# Redesigning an antibody Fv against a bacterial cupin protein

The target is a bacterial (S)-ureidoglycine aminohydrolase cupin domain-containing protein.

Target sequence: MNIDAVTTVDTVHTFRVVPDPDSYTSVSSEWAEEEFRAFELDNGSLGGLWRGKPGSVYFERWPYTEMCVIINGHIAIEDSDGGRRDFRTGDAFVIPEGFRGTWVTVTPTEKYFVGVATGSSLT

Starting Fv, with heavy (H:) and light (L:) chains each numbered sequentially: VH: QVQLVQSGAEVKKPGASVKVSCKASGYGSILPAINWVRQAPGQGLEWMGEIVFVKDKAYYDEKFQGRVTMTRDTSISTAYMELSRLRSDDTAVYYCARNLHFGTLNFNYWGQGTTVTVSS VL: DIQMTQSPSFLSASVGDRVTITCRASQSIDKHLAWYQQKPEKAPKRLIYKASSLQSGVPSRFSGSGSGTEFTLTISSLQPEDFATYYCQQYYDRPLTFGQGTKLEIK

Here is the predicted structure of the unmutated complex.
């Protein structure tokens, strides 16, 4: 393995994926996203760049522990008890695996992300 | 570890139906989707369709549309593929397979295969 | 539908040989290509994904390259356990499609 394995995290040096909205328990009708995956591991861990338009997606159980760094934009995380936290350009946060709640893209947003799977659902 | 265990071999007559099961084990939580791929004797691999677990939604290859039904039972982590109006050229090994990640449709986990023989 | 064409359909080679199998897509699939090895009466085993990423536990003599419409699987030094049928698969769009397979025989 040499220096060519070091991957710039942008839209051209990564692997573009648009998750099917039907893969989620519930999404708003306007939900639109794309991922630019810089790595994928056999245990379900992944990371890269993400872009999203305003909308929301509900998770009964967050599929991995996810670290996010907002490059630009505004999102909120809502729990099932009426709690809400907002994160904006320059903020970094972690959503734990198993979290029950909603990701809300408030304005068009870009983020870096890393999802770390603990093995409870994969290899 | 994730394992996919399929139901046993079937012998069917033309015109009948077959239902193959695929149980995912080693999961403690979410099973995103199961894909079905078949292989006729001496032939290559052929994708039949996909069943998404969270919404009970299926996608089929058009050549099977109207004859195939893919379902799931989330309580026992099991997917089903039912093929109706069987013909002799449906004789094949039927595999279930899964994706590692959402939106990635290549398969690093495969069931052992279920042989379905259609003969008069 | 995206057609995948493999060549050659059959290949006979000696232990230690360098073997090359090619796969062509009827339209660009970027790097959304996987390679599988299948031995008789066994399920396929994924060797390569994203055109060139080696599956964990697969020997380093296997490598993949290409993007767009042309892809190559290479075995740098063929071993007796490598006799099998090899398939490429595009996962750019549904329906998912496989190449017709390359049967590799060891002399």
């Amino acid at each position: 393995m040499n220096i060519d394995a070091v991957t710039t995290v942008d839209t051209v040096h990564t692997f573009r994926v648009v998750p099917d909205p039907d893969s989620y328990t519930s999404v708003s009708s306007e939900w639109a996203e794309e991922e630019f995956r810089a790595f994928e591991l056999d245990n379900g861990s992944l990371g890269g760049l993400w872009r999203g338009k305003p909308g929301s997606v509900y998770f009964e159980r967050w599929p991995y522990t996810e670290m996010c760094v907002i490059i630009n934009g505004h999102i909120a995380i809502e729990d099932s008890d009426g709690g809400r936290r907002d994160f904006r350009t320059g903020d970094a946060f972690v959503i734990p695996e198993g979290f029950r709640g909603t990701w809300v893209t408030v304005t068009p947003t870009e983020k870096y992300f890393v999802g770390v799977a603990t093995g409870s659902s994969l290899t | 570890q994730v394992q996919l265990v399929q139901s046993g071999a079937e012998v069917k007559k033309p015109g009948a139906s077959v239902k193959v099961s695929c149980k995912a084990s080693g999961y403690g939580s979410i099973l995103p989707a199961i894909n079905w791929v078949r292989q006729a004797p001496g032939q290559g691999l052929e994708w039949m369709g996909e069943i998404v677990f969270v919404k009970d939604k299926a996608y089929y290859d058009e050549k099977f549309q109207g004859r195939v039904t893919m379902t799931r039972d989330t309580s026992i982590s099991t997917a089903y593929m039912e093929l109706s109006r069987l013909r002799s050229d449906d004789t094949a090994v039927y595999y279930c397979a899964r994706n590692l990640h959402f939106g990635t449709l290549n398969f690093n986990y495969w069931g052992q295969g279920t042989t379905v023989t259609v003969s008069s | 539908d995206i057609q995948m064409t493999q060549s050659p359909s059959f290949l006979s080679a000696s232990v230690g040989d360098r073997v090359t199998i090619t796969c062509r897509a009827s339209q660009s699939i970027d790097k959304h290509l996987a390679w599988y090895q299948q031995k008789p009466e066994k399920a396929p085993k994924r060797l390569i994904y994203k055109a060139s990423s080696l599956q964990s536990g697969v020997p380093s003599r296997f490598s993949g390259s290409g993007s767009g419409t042309e892809f190559t699987l290479t075995i740098s030094s063929l071993q007796p356990e490598d006799f099998a049928t090899y398939y490429c698969q595009q996962y750019y769009d549904r329906p998912l499609t496989f190449g017709q397979g390359t049967k590799l025989e060891i002399k």

All structures and binding effects described here come from computation, and none has been measured.

## Step 1

H:Val52Ile + H:Val54Thr ranks better than the starting Fv and becomes the parent sequence. In CDR-H2, H:Thr54 trades valine's packing against target Tyr24 for contact with Ser23 and hydrogen bonds to the Asp22 and Ser23 backbone. H:Ile52, like valine, only grazes those two residues. The new hydroxyl may help, but neither change is tested alone.

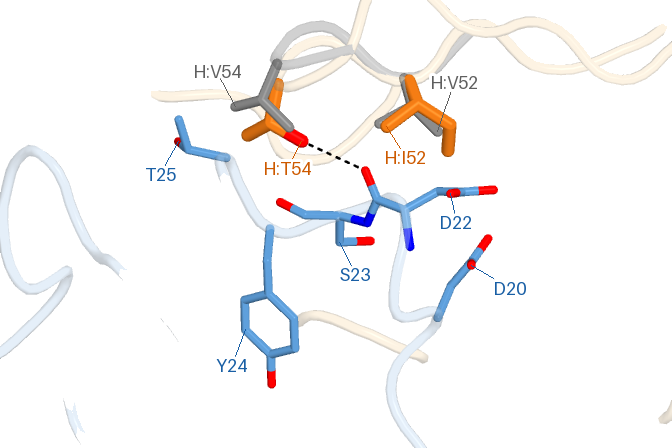
H:Val52Ile + H:Val54Thr near target Asp22, Ser23 and Tyr24, with old side chains gray, new ones orange and target residues blue. In every panel, a dashed line is a polar contact in that particular model; the discussion ignores those that don't recur across predictions.

## Step 2

H:Ser29Tyr + H:Tyr59Phe reduces predicted binding and is discarded. In the parent, H:Ser29 of CDR-H1 brushes target Leu122, while H:Tyr59 of CDR-H2 hydrogen-bonds to target Asp20 and Asp22. Phenylalanine cannot make those bonds, but the variant has no reliable model, so the cause is uncertain.

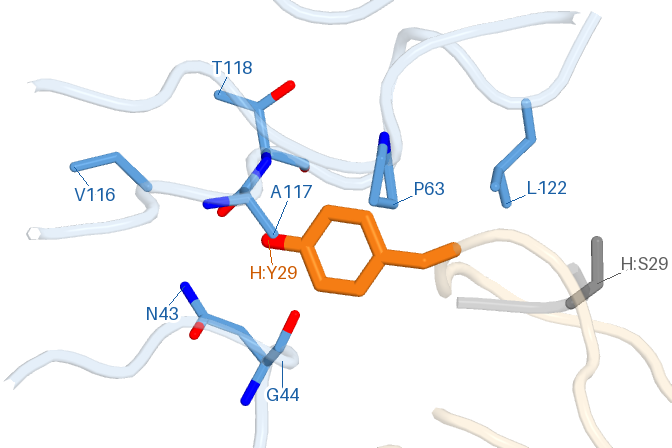
H:Ser29Tyr overlaid on the parent's pose, near target Asn43 and Leu122.

## Step 3

H:Tyr59Phe + L:Lys31Arg leaves predicted binding essentially unchanged, and the parent stays. H:Phe59 packs against target Asp22, while L:Arg31 in CDR-L1 contacts target Phe15 more fully than lysine and bonds to the Thr14 backbone. These gains may offset the hydrogen bonds lost from H:Tyr59 and H:Thr54.

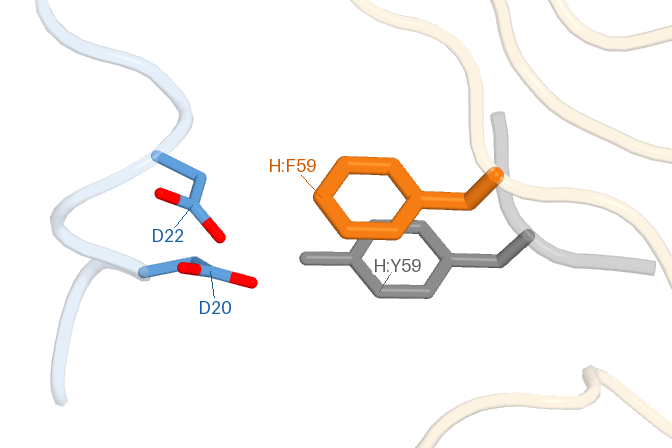
H:Tyr59Phe beside target Asp20 and Asp22.

## Step 4

With H:Tyr27Leu + H:Leu100Ser, predicted affinity falls sharply, and the pair is dropped. H:Tyr27 in CDR-H1 lies against target Asn43, Thr118 and Gly119, and H:Leu100 in CDR-H3 covers Asn43 and Gly44. Smaller side chains plausibly leave this patch bare, although the variant cannot be placed with confidence.

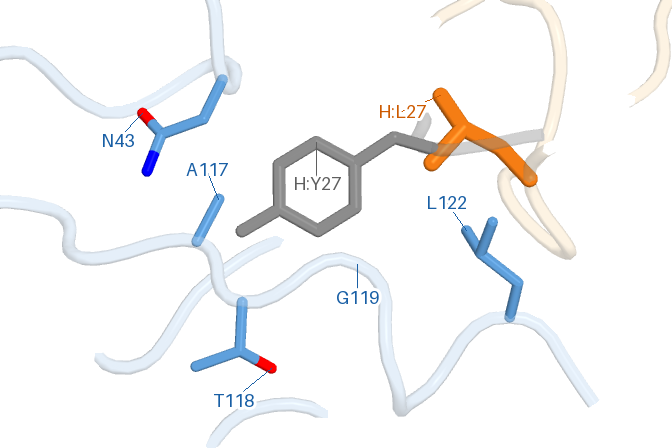
H:Tyr27Leu overlaid on the parent's pose, near target Asn43, Thr118 and Gly119.

## Step 5

H:Ile30Pro + H:Lys55Arg ranks lower and is not kept. The parent's H:Ile30 rests against target Arg61, and H:Lys55 forms a salt bridge with target Asp22. Arginine preserves the charge, whereas proline could distort CDR-H1, but no dependable structure shows which change matters.

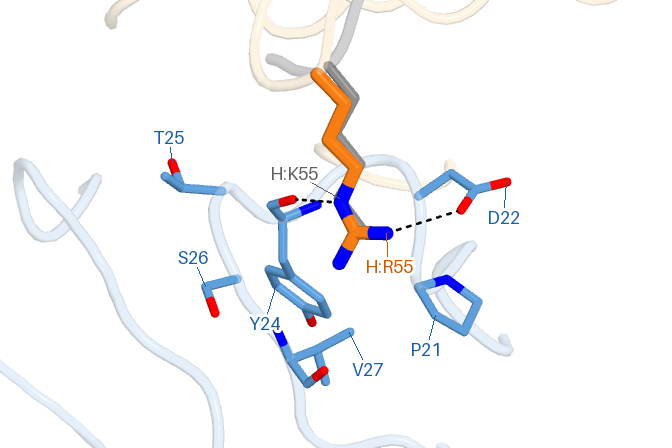
H:Lys55Arg near target Asp22, Tyr24 and Thr25.

## Step 6

H:Lys57His + H:Leu100Tyr is predicted to be highly damaging, so the parent stands. A mostly neutral histidine would probably lose the salt bridge from H:Lys57 in CDR-H2 to target Asp22, and tyrosine may fit target Asn43 and Gly44 less well than leucine. The variant's binding mode is unresolved.

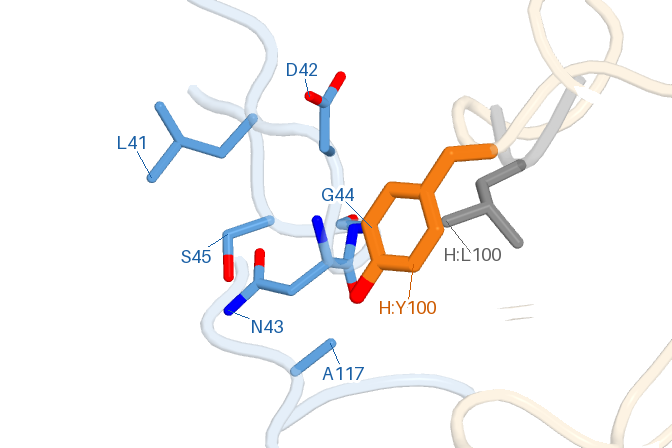
H:Leu100Tyr overlaid on the parent's pose, near target Asn43 and Gly44.

## Step 7

H:Ser29Phe + H:Ile30Asp is predicted to be tolerated, ranking about level, and is not adopted. H:Phe29 only skims target Leu122, as serine does. H:Asp30 leans on Leu122 in place of isoleucine's contact with target Arg61, and forms no salt bridge despite its complementary charge.

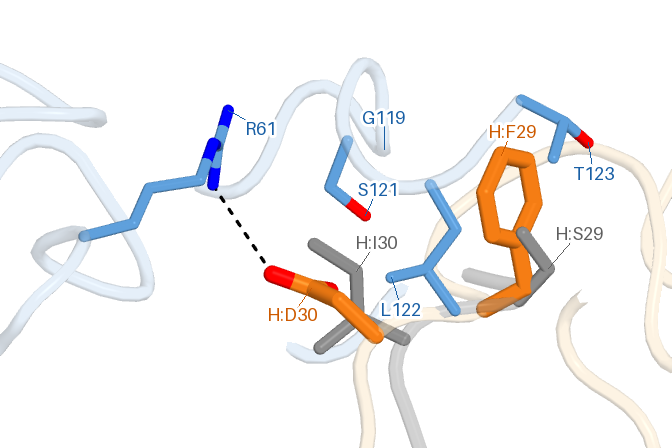
H:Ser29Phe + H:Ile30Asp near target Arg61 and Leu122.

## Step 8

H:Ser29Thr + H:Ile30Thr ranks worse and is set aside. The model is too uncertain to show what becomes of the contacts with target Leu122 and Arg61. Since more drastic changes here are tolerated in step 7, the contacts leave this result unexplained.

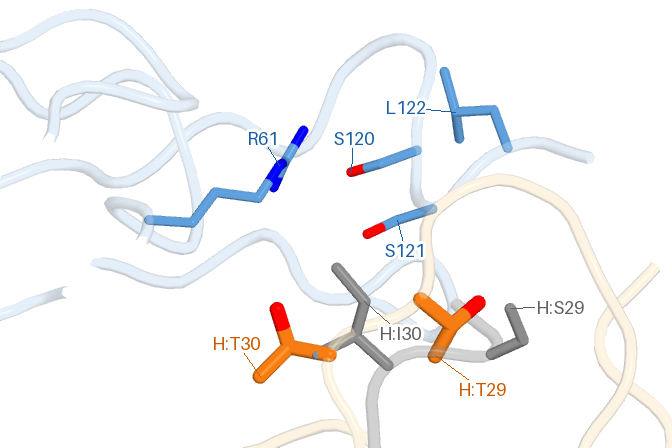
H:Ser29Thr + H:Ile30Thr near target Arg61, Ser121 and Leu122.

## Step 9

H:Ile52Val + H:Thr54Ile ranks far lower and is rejected. Isoleucine lacks the hydroxyl that bonds to the backbone of target Asp22 and Ser23, but so does the original H:Val54. This variant differs from the starting Fv by just one methylene group there, so crowding is possible, though no reliable pose confirms it.

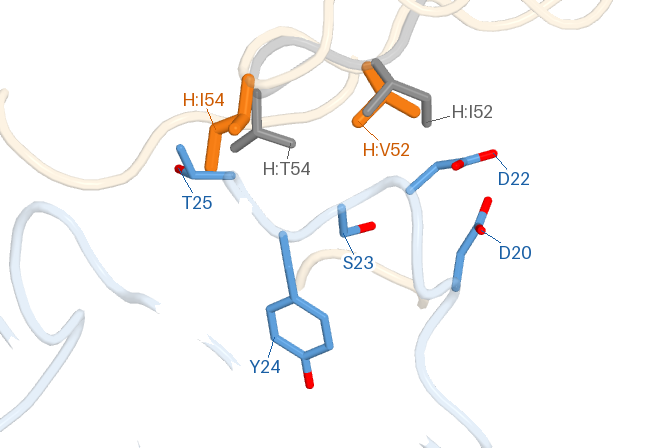
H:Ile52Val + H:Thr54Ile overlaid on the parent's pose, near target Asp22, Ser23 and Tyr24.

## Step 10

Predicted affinity rises with H:Thr54Val + H:His101Leu, which becomes the parent sequence. H:Val54 returns to target Tyr24, so threonine's hydrogen bonds appear dispensable. In CDR-H3, H:Leu101 keeps histidine's packing against target Glu40, Gly44 and Leu46 but loses its bonds to the Leu41 and Ser45 backbone. A nonpolar side chain may suit this surface better. Elsewhere, H:Tyr27 gains a hydrogen bond to target Asn43.

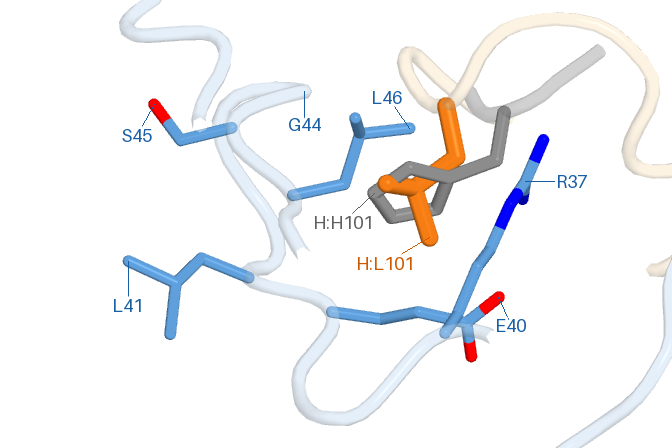
H:His101Leu among target Glu40, Gly44 and Leu46.

## Step 11

L:Tyr49Thr + L:Tyr91Phe ranks higher and is carried forward. The framework change gives up a marginal contact with target Glu40, while L:Phe91 in CDR-L3 sits against target Phe15 as tyrosine does. H:Tyr27 loses contacts with target Asn43 and Ala117, so the interface offers no clear reason for the gain.

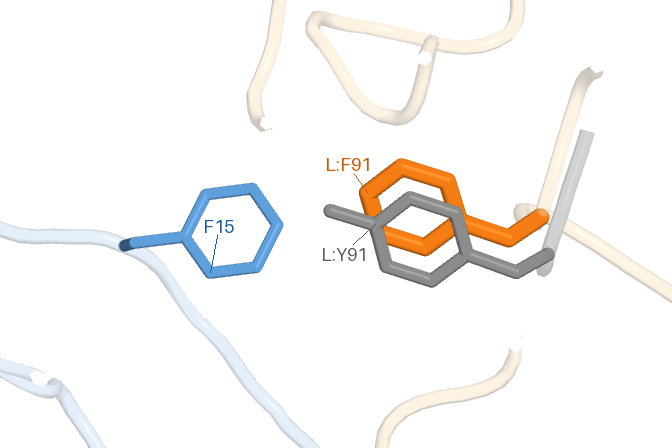
L:Tyr91Phe beside target Phe15.

## Step 12

H:Tyr27Gln + H:Leu101Asp greatly reduces predicted binding and is discarded. H:Asp101 forms a salt bridge with target Arg37, but sacrifices leucine's packing and brings a negative charge close to target Glu40. Those costs probably outweigh the new ion pair. H:Gln27 grazes target Gly119, replacing a tyrosine with no steady contact in this parent.

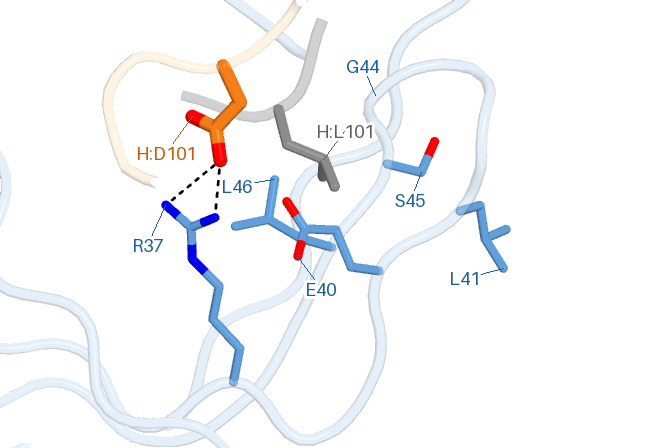
H:Leu101Asp near target Arg37, Glu40 and Leu46.

## Step 13

H:Ile30Gln + H:Leu101Arg ranks worse, leaving the parent in place. Instead of pairing with target Glu40, H:Arg101 bonds to the Gly44 backbone and reaches Tyr64 and Leu122. Abandoning Glu40 and Leu46 may be the cost, although H:Gln30 also loosens the contact with target Arg61.

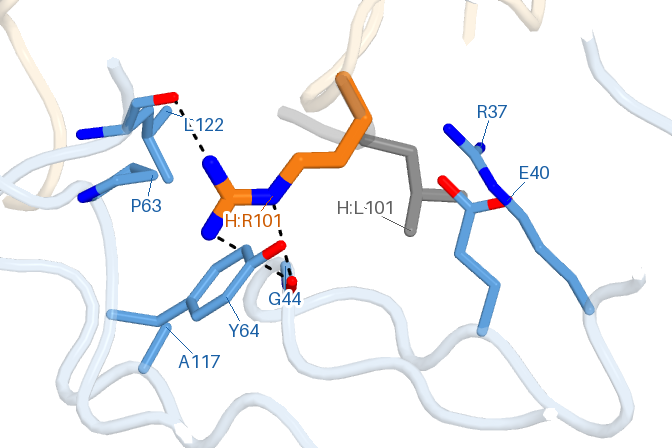
H:Leu101Arg near target Gly44, Tyr64 and Leu122.

## Step 14

H:Tyr59Phe + H:Leu105Arg is predicted to be advantageous and enters the parent sequence. In CDR-H3, H:Leu105 has no stable target contact, whereas H:Arg105 forms a salt bridge with target Asp20. H:Phe59 loses its hydrogen bonds to Asp20 and Asp22 but still packs against Asp22. Because H:Tyr59Phe brings no gain with a different partner in step 3, arginine is the likelier contributor.

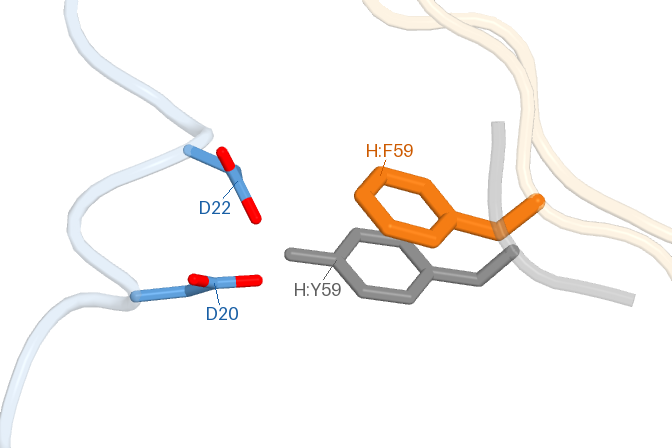
H:Tyr59Phe near target Asp20 and Asp22.

## Step 15

Predicted affinity falls with H:Tyr27Met + H:Leu100Tyr, and the parent is retained. In this parent, H:Tyr27 bonds to the backbone of target Asn43 and covers Thr118 and Gly119, while methionine keeps only Gly119. H:Tyr100 touches Asn43 as leucine does. The lost contacts suggest H:Tyr27Met is costly, but H:Leu100Tyr may contribute too.

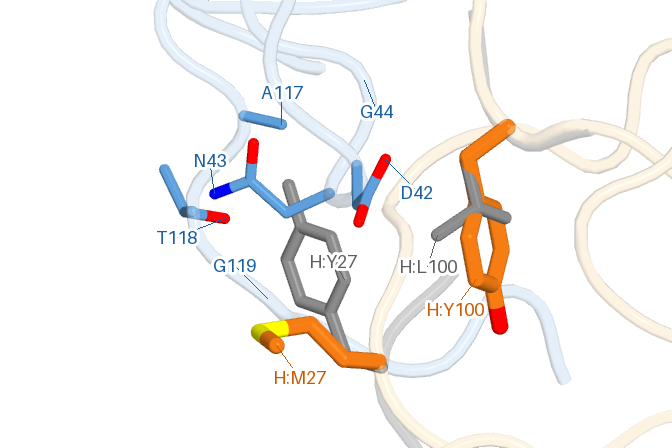
H:Tyr27Met + H:Leu100Tyr near target Asn43, Thr118 and Gly119.

## What the target wants from a binder

The best design comes from step 14 and ranks far better than the start, with a confidently predicted interface. It carries H:Val52Ile + H:Tyr59Phe + H:His101Leu + H:Leu105Arg + L:Tyr49Thr + L:Tyr91Phe.

Final Fv: VH: QVQLVQSGAEVKKPGASVKVSCKASGYGSILPAINWVRQAPGQGLEWMGEIIFVKDKAFYDEKFQGRVTMTRDTSISTAYMELSRLRSDDTAVYYCARNLLFGTRNFNYWGQGTTVTVSS VL: DIQMTQSPSFLSASVGDRVTITCRASQSIDKHLAWYQQKPEKAPKRLITKASSLQSGVPSRFSGSGSGTEFTLTISSLQPEDFATYYCQQFYDRPLTFGQGTKLEIK

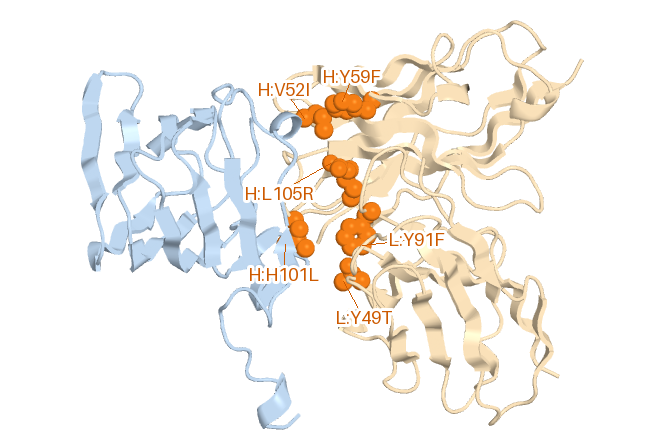
The final complex, with the target pale blue, the binder pale orange and side chains that differ from the start as orange spheres.

The predictions favor positive side chains facing the target's acidic residues: H:Arg105 and L:Arg94 at Asp20, H:Lys55 and H:Lys57 at Asp22, L:Lys50 at Glu40, and L:Arg46 at Asp42.

They also favor aliphatic packing, with H:Leu100 on target Asn43 and H:Leu101 on target Glu40, Gly44 and Leu46. Rings cover further surface: H:Tyr27 meets target Thr118 and Gly119, H:Phe102 meets Pro19, Ser23 and Tyr24, and L:His32 and L:Phe91 meet Phe15. Several of these binder residues are never varied, so their roles rest on modelled contacts alone.

The rankings argue against placing either charge at H:101, exceeding the size of valine or threonine at H:54, or replacing H:Tyr27 and H:Leu100. Each of these preferences is inferred from paired changes.